# A nanobody against a Chloroflexota tail assembly chaperone

A lysine stands beside two glutamates in a surface loop of the target, a tail assembly chaperone from Chloroflexota. Nearby lie a strand with exposed hydrophobic side chains and a helix bearing both acidic and basic residues.

Target sequence: MPKAPIELTLYDDADEPIIKLSRVTVPWGILKKAVRLSKTLTQKPEDISDEQIDELTDLVVMIFGEEKVTRDDLEKRADVNDMINVIQSIVSRGRGLVPNAPPAAGK

Starting nanobody: QVQLQESGGGLVQPGGSLRLSCAASGDISSIVRMGWYRQSPGKQRELVATIYGGSPINHVYSVKGRFTISRENAKNAWYLQMNSLKPEDTGVYYCHALFRSDTYSWGQGTQVTVSS

In silico complex, binder last:
Amino acid sequence: MPKAPIELTLYDDADEPIIKLSRVTVPWGILKKAVRLSKTLTQKPEDISDEQIDELTDLVVMIFGEEKVTRDDLEKRADVNDMINVIQSIVSRGRGLVPNAPPAAGK
Amino acid sequence: QVQLQESGGGLVQPGGSLRLSCAASGDISSIVRMGWYRQSPGKQRELVATIYGGSPINHVYSVKGRFTISRENAKNAWYLQMNSLKPEDTGVYYCHALFRSDTYSWGQGTQVTVSS
């Protein structure tokens, strides 16, 4: 089964798409960070800190590579729902790769 | 297929100015974003400025308001105007092209040294 890519579109100031970034493979270390950050996404919106939002932004840069996208690009040109969907897509993909995944390790 | 060549670097005193140029050749129609990055020895490469189409984005923490990116379409050239230079601006400056295919190219780099 071919892997569905993880994708993110960047938009210009007129909300027109400029480029669709994609990544087919996701390193294991990114899954760990995505799982931790996905817990942030289940908090009440008022409880999410600026630091957690910055960490999410940095993870997305890591996913696509700093040669393709910067923090500034994401802050100005990525849709908020698309940013959240990137993280959730990675978490869902990890669950499909590890059926019956155990609870959080060591606890 | 796209070749990028930087020029305009050199030695300049604090408070001085330089204009860096990036000339592109080949299939430049595929370029969606140009950028300037810099790297000092022992440090990570950092963003200086980017431009999408004709809309400049000029964001670097220490250089905001001093550096301006621009494009001259007729010459297939992009520029970084660097004013009020400081010793911490010393480094190798690279132009960078992001293509519609979500691939990219780097130039070879040009040295900027800001010293008394």

All structures and binding effects here are computed estimates that await experimental confirmation. Numbering runs sequentially along each chain, without an antibody scheme. Each step mutates the parent, the best binder design so far.

## The helix and the neighboring strand

Should T50K bind the target worse than the parent? No, it is predicted to bind about the same, and the parent stays. In CDR2, T50 only grazes target D73, whereas lysine forms salt bridges with D72 and D73 and a hydrogen bond to T70. Binder R33 and H59 also gain contacts. The cost of stripping water from these charges may cancel the benefit.

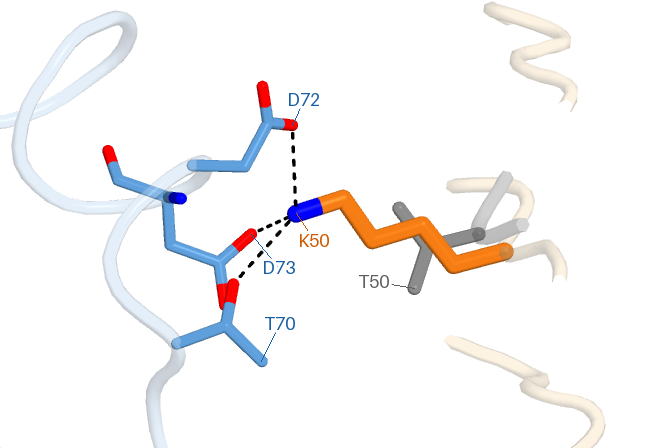
T50K near target T70, D72 and D73, with the old side chain gray, the new one orange and target residues blue. Here and below, any dashes link polar atoms that lie close in one sampled model; the description keeps to bonds found in a majority of the models.

Can I order V32Y/Y104R without worrying about losing binding? No, predicted binding drops sharply. In the parent, V32 of CDR1 rests on target I18 and I19, and Y104 of CDR3 lies against E67 and K68. The variant cannot be placed reliably. Tyrosine may crowd the strand, or arginine may be repelled by K68.

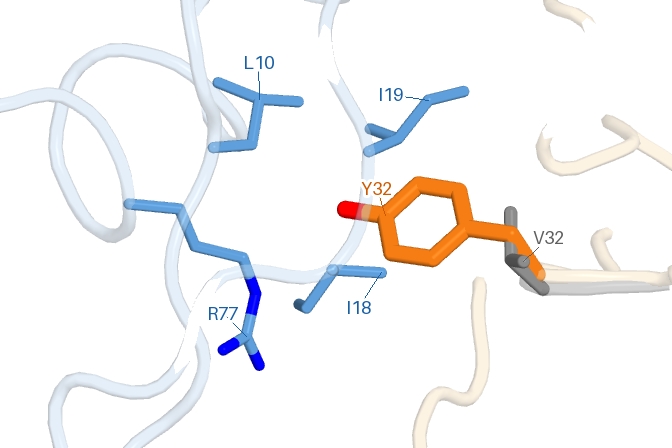
V32Y, overlaid on the parent's pose, near target L10, I18, I19 and R77.

Is Y52I a stronger binder, a weaker one, or no change? Much weaker, by prediction. Y52 of CDR2 spans strand and helix, touching target I18, D73 and R77 and hydrogen-bonding to D73. Isoleucine has neither the reach nor the donor group, which may explain why no dependable pose emerges.

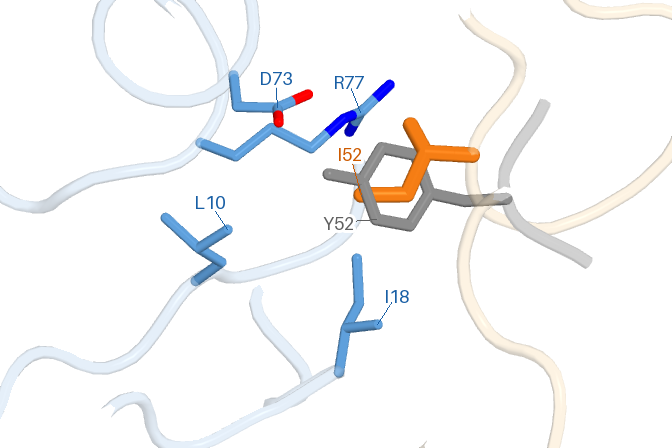
Y52I near target L10, I18, D73 and R77.

## The lysine loop and its surroundings

Is R33Y/Y52Q/D102V expected to bind worse than the parent? Yes, far worse, with no settled pose. R33 of CDR1 pairs with target D73 and bonds to the E67 backbone. D102 of CDR3 pairs with K68, bonds to the S22 backbone and touches I19 and L21. Both salt bridges go along with the Y52 ring, so the blame cannot be divided.

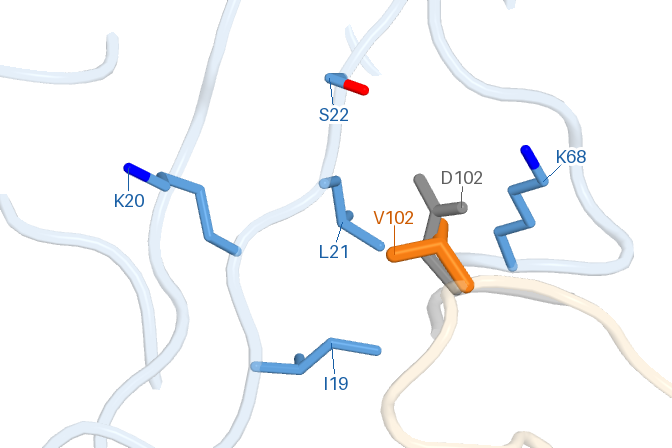
D102V, overlaid on the parent's pose, near target I19, L21, S22 and K68.

Is Y104W safe to order? No, computed binding falls. Tryptophan keeps the aromatic character with which Y104 covers target E67 and K68, yet its placement is uncertain. The larger ring may fit this loop less well.

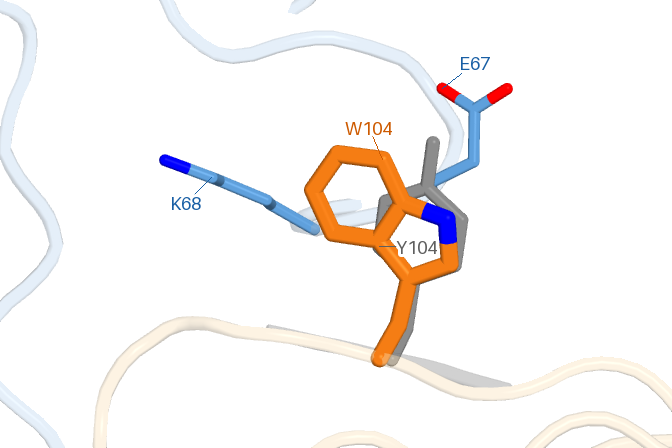
Y104W beside target E67 and K68.

Where does Y52H belong: stronger, weaker or unchanged? It is predicted to be much weaker, without a trustworthy pose. Histidine is aromatic and can donate a hydrogen bond, but it may be too short and polar to cover target I18 while reaching D73.

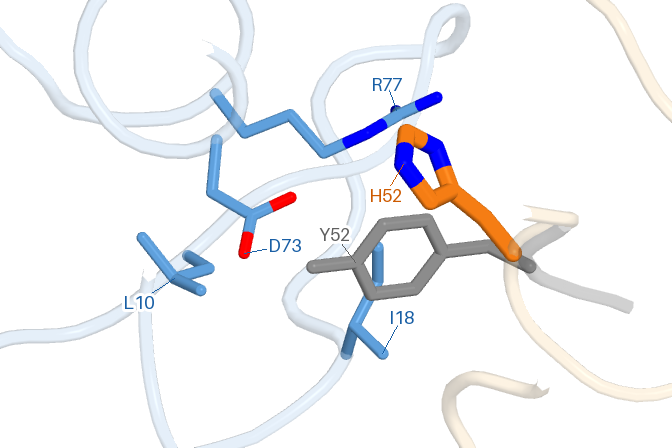
Y52H, overlaid on the parent's pose, near target L10, I18, D73 and R77.

Should L98I/D102W fall behind the parent? Yes, modelled binding is far worse and the pose is unresolved. L98 of CDR3 nestles against target I19 and K68, where isoleucine's earlier branch could fit differently. Tryptophan at 102 adds bulk and gives up the charge that pairs with K68. Either change could be responsible.

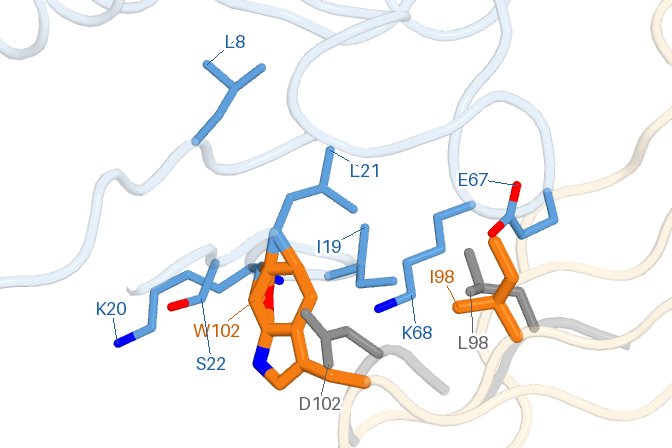
L98I/D102W near target I19, L21, S22 and K68.

Can I order V32A/I57L and keep binding? No, a large loss is predicted, with no clear docking position. Alanine trims the side chain that meets target I18 and I19. I57 of CDR2 only brushes D72, K76 and R77, so lost packing at 32 is the easier explanation, though neither mutation is tested alone.

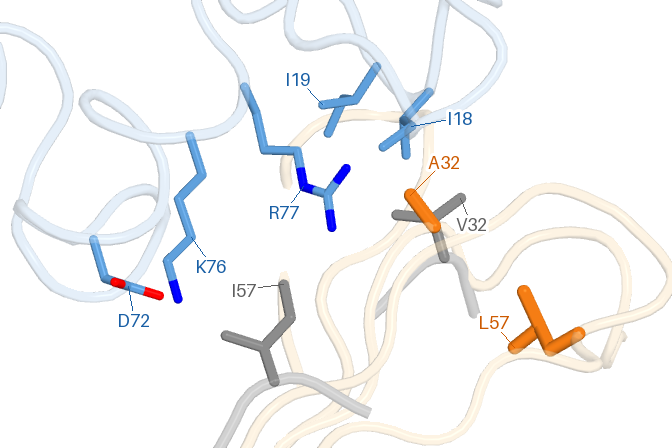
V32A/I57L near target I18, I19, D72, K76 and R77.

## CDR2 along the helix

Does Y52W/P56K count as stronger, weaker or unchanged? Stronger, by prediction, and it becomes the parent. Tryptophan keeps tyrosine's contacts, including the hydrogen bond to target D73, and extends onto L10 and I19. Position 56 has no lasting contact before or after. Broader hydrophobic coverage is a plausible cause, although replacing proline could also alter the loop.

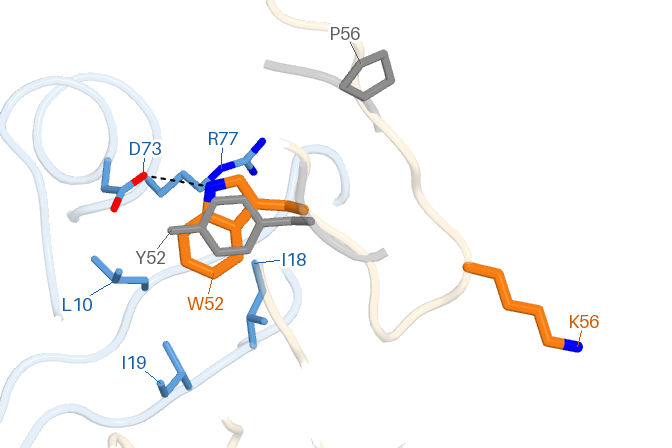
Y52W/P56K with target L10, I18, I19, D73 and R77.

Should S55G/N58H/T103S bind worse than this parent? No, it is expected to bind better, and all three mutations carry forward. N58 has no stable contact, whereas histidine leans on target D72 and hydrogen-bonds to it. Positions 55 and 103 stay unengaged, but binder K56 now forms a salt bridge with target D13. Glycine may help the loop settle, though no single mutation can claim the gain.

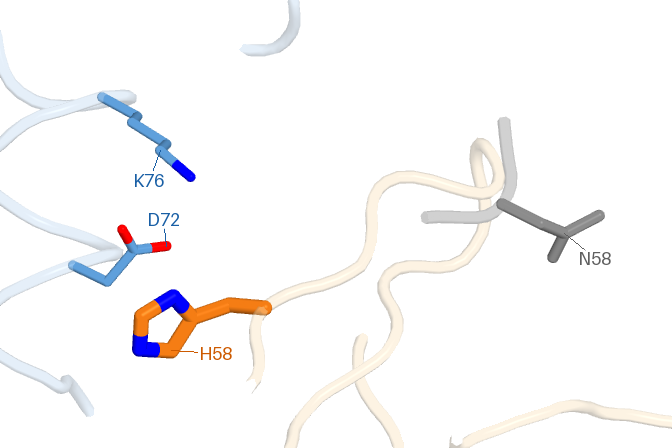
N58H near target D72 and K76, with the old binder overlaid on the new pose.

Can I order G54D without risking binding? Yes, predicted binding improves, and this becomes the parent. Glycine makes no persistent contact, while aspartate forms a salt bridge with target R77. As the only mutation, it earns the credit, probably by complementing the helix's positive charge.

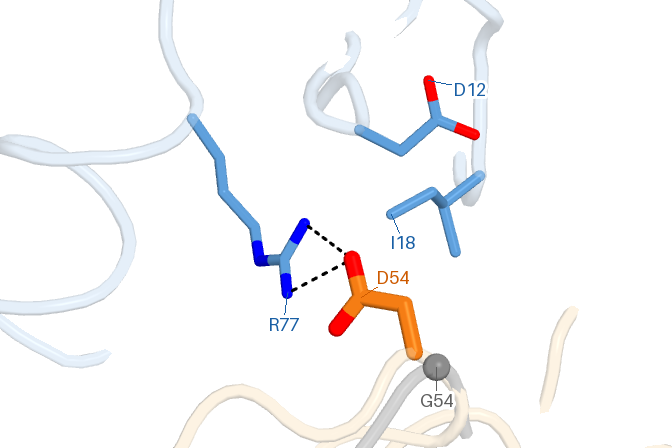
G54D near target D12, I18 and R77.

## The contacts of CDR1 and CDR3

Which bin fits R33H/R100S: stronger, weaker or no change? Much weaker in the modelling, with no reliable pose. Binder R33 pairs with target D73 and now bonds to the backbones of both E67 and K68, while R100 of CDR3 bonds to the I18 backbone. The shorter replacements probably cannot span those distances.

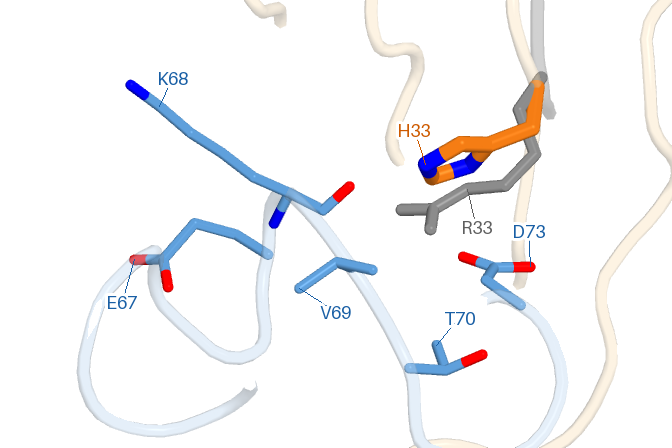
R33H, overlaid on the parent's pose, near target E67, K68, T70 and D73.

Should L98S/D102S/Y104R bind worse than the parent? Yes, far worse by prediction, and its position is undetermined. All three original residues touch target K68. The mutations remove leucine's packing, the salt bridge and the aromatic cover together, while bringing a positive charge near the lysine.

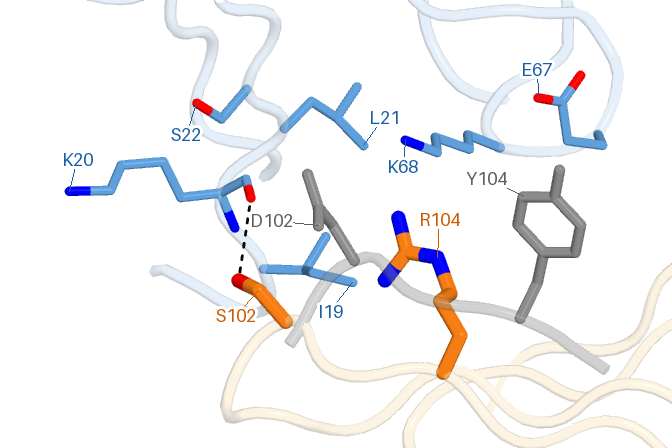
D102S and Y104R near target I19, L21, S22, E67 and K68.

## The patch between I18 and R77

Is W52N/D54N a safe order? No, expected binding falls steeply, and no convincing pose is found. Asparagine at 52 is too small to reproduce tryptophan's coverage of target L10, I18 and I19. At 54 it removes the charge paired with R77.

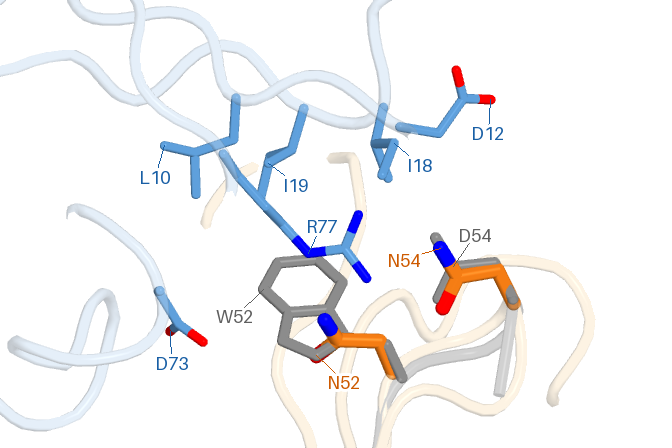
W52N/D54N, overlaid on the parent's pose, near target L10, I18, I19, D73 and R77.

Is W52Y/Y104D stronger, weaker or the same? It is predicted to be much weaker. Tyrosine retains the bond to target D73 but loses L10 and I19. D104 still touches K68, yet sits close to the like-charged E67. Binder Y37 gains contact with E67, while K56 leaves R77. Reduced packing and repulsion may both contribute.

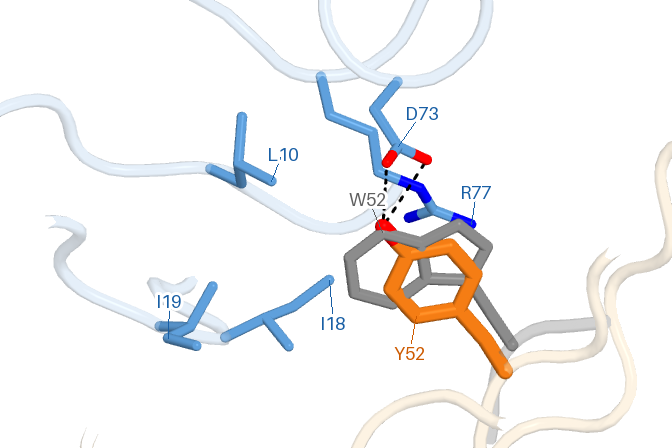
W52Y near target L10, I18, I19, D73 and R77.

Would W52I/K56S bind worse than the parent? Yes, computed binding is far poorer, with no secure placement. Isoleucine again removes the ring and the donor to target D73, as it did unfavorably on its own. Serine also gives up K56's salt bridge with D13 and its packing against R77.

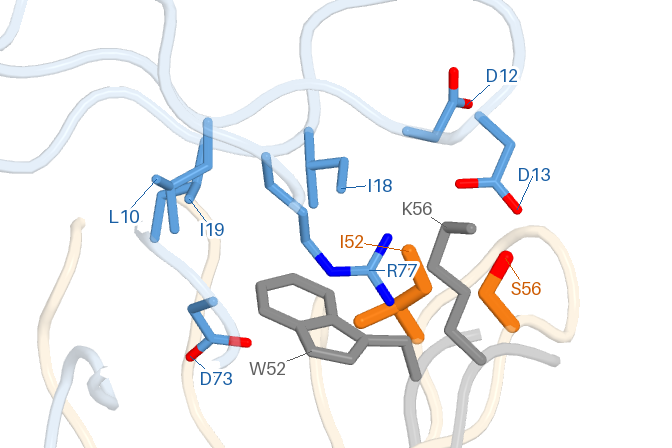
W52I/K56S near target L10, D13, I18, I19, D73 and R77.

Can I order T50S/W52N/D102Y without losing binding? No, a large drop is predicted, and the pose is uncertain. T50 has no consistent contact in this parent. The likelier causes are losing the W52 ring and losing D102's charge beside target K68.

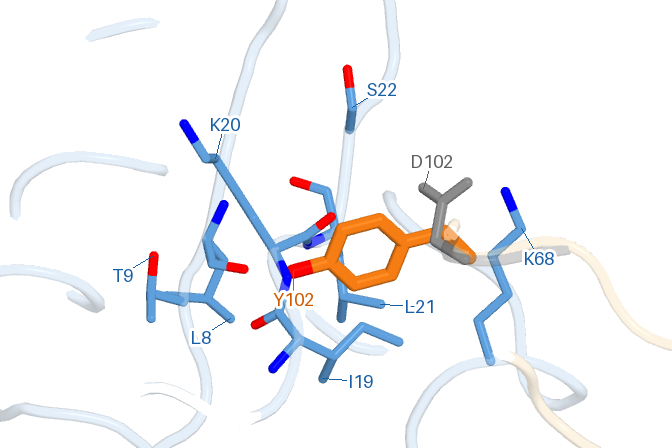
D102Y, overlaid on the parent's pose, near target I19, L21, S22 and K68.

How does W52Y/K56S sort: stronger, weaker or unchanged? Much weaker, according to the prediction. Tyrosine again keeps target I18, D73 and R77 but misses L10 and I19. Serine hydrogen-bonds to R77 and loses the salt bridge with D13. The new bond apparently cannot offset these combined losses.

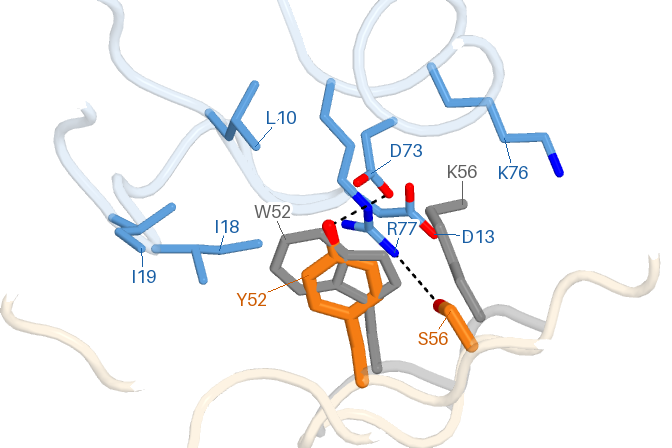
W52Y/K56S near target L10, D13, I18, I19, D73 and R77.

Should R33N/W52N bind worse than the parent? Yes, predicted binding is far worse, with no well-defined pose. Both original residues hold target D73, with R33 also reaching the loop backbone and W52 the strands. Two short amides probably cannot make those connections.

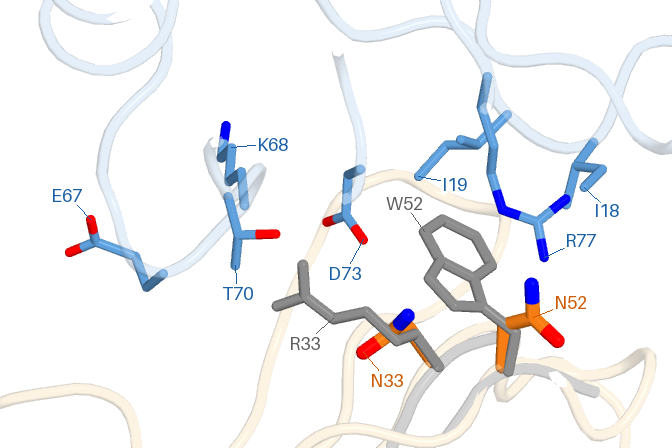
R33N/W52N, overlaid on the parent's pose, near target I18, I19, E67, K68, D73 and R77.

## What this target wants

The best design carries Y52W/G54D/S55G/P56K/N58H/T103S. It is predicted to bind far better than the start, with a confidently modelled interface.

Final nanobody: QVQLQESGGGLVQPGGSLRLSCAASGDISSIVRMGWYRQSPGKQRELVATIWGDGKIHHVYSVKGRFTISRENAKNAWYLQMNSLKPEDTGVYYCHALFRSDSYSWGQGTQVTVSS

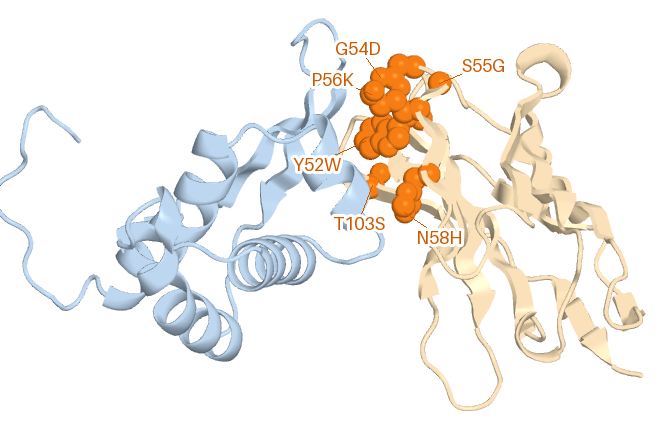
The final complex, with the target pale blue, the binder pale orange and side chains that differ from the start as orange spheres.

The predictions favor a large aromatic with a hydrogen-bond donor at binder position 52, where tryptophan covers target L10, I18 and I19 while holding D73. Around it, they favor matched polar partners: D54 for target R77, K56 for D13 and H58 for D72. Of these three, only D54 is tested alone.

They also favor keeping the long, positive R33 against target D73 and the loop backbone, and surrounding target K68 with hydrophobic L98, acidic D102 and aromatic Y104. V32 and R100 hold the strand at I18. Apart from Y104, the evidence for these positions comes from combined mutations.

The predictions argue against small or nonaromatic residues at 52, tryptophan at 104, and combinations that put a charge at 104 or remove it from 33 or 102. Extra salt bridges do not guarantee a predicted gain, as T50K shows.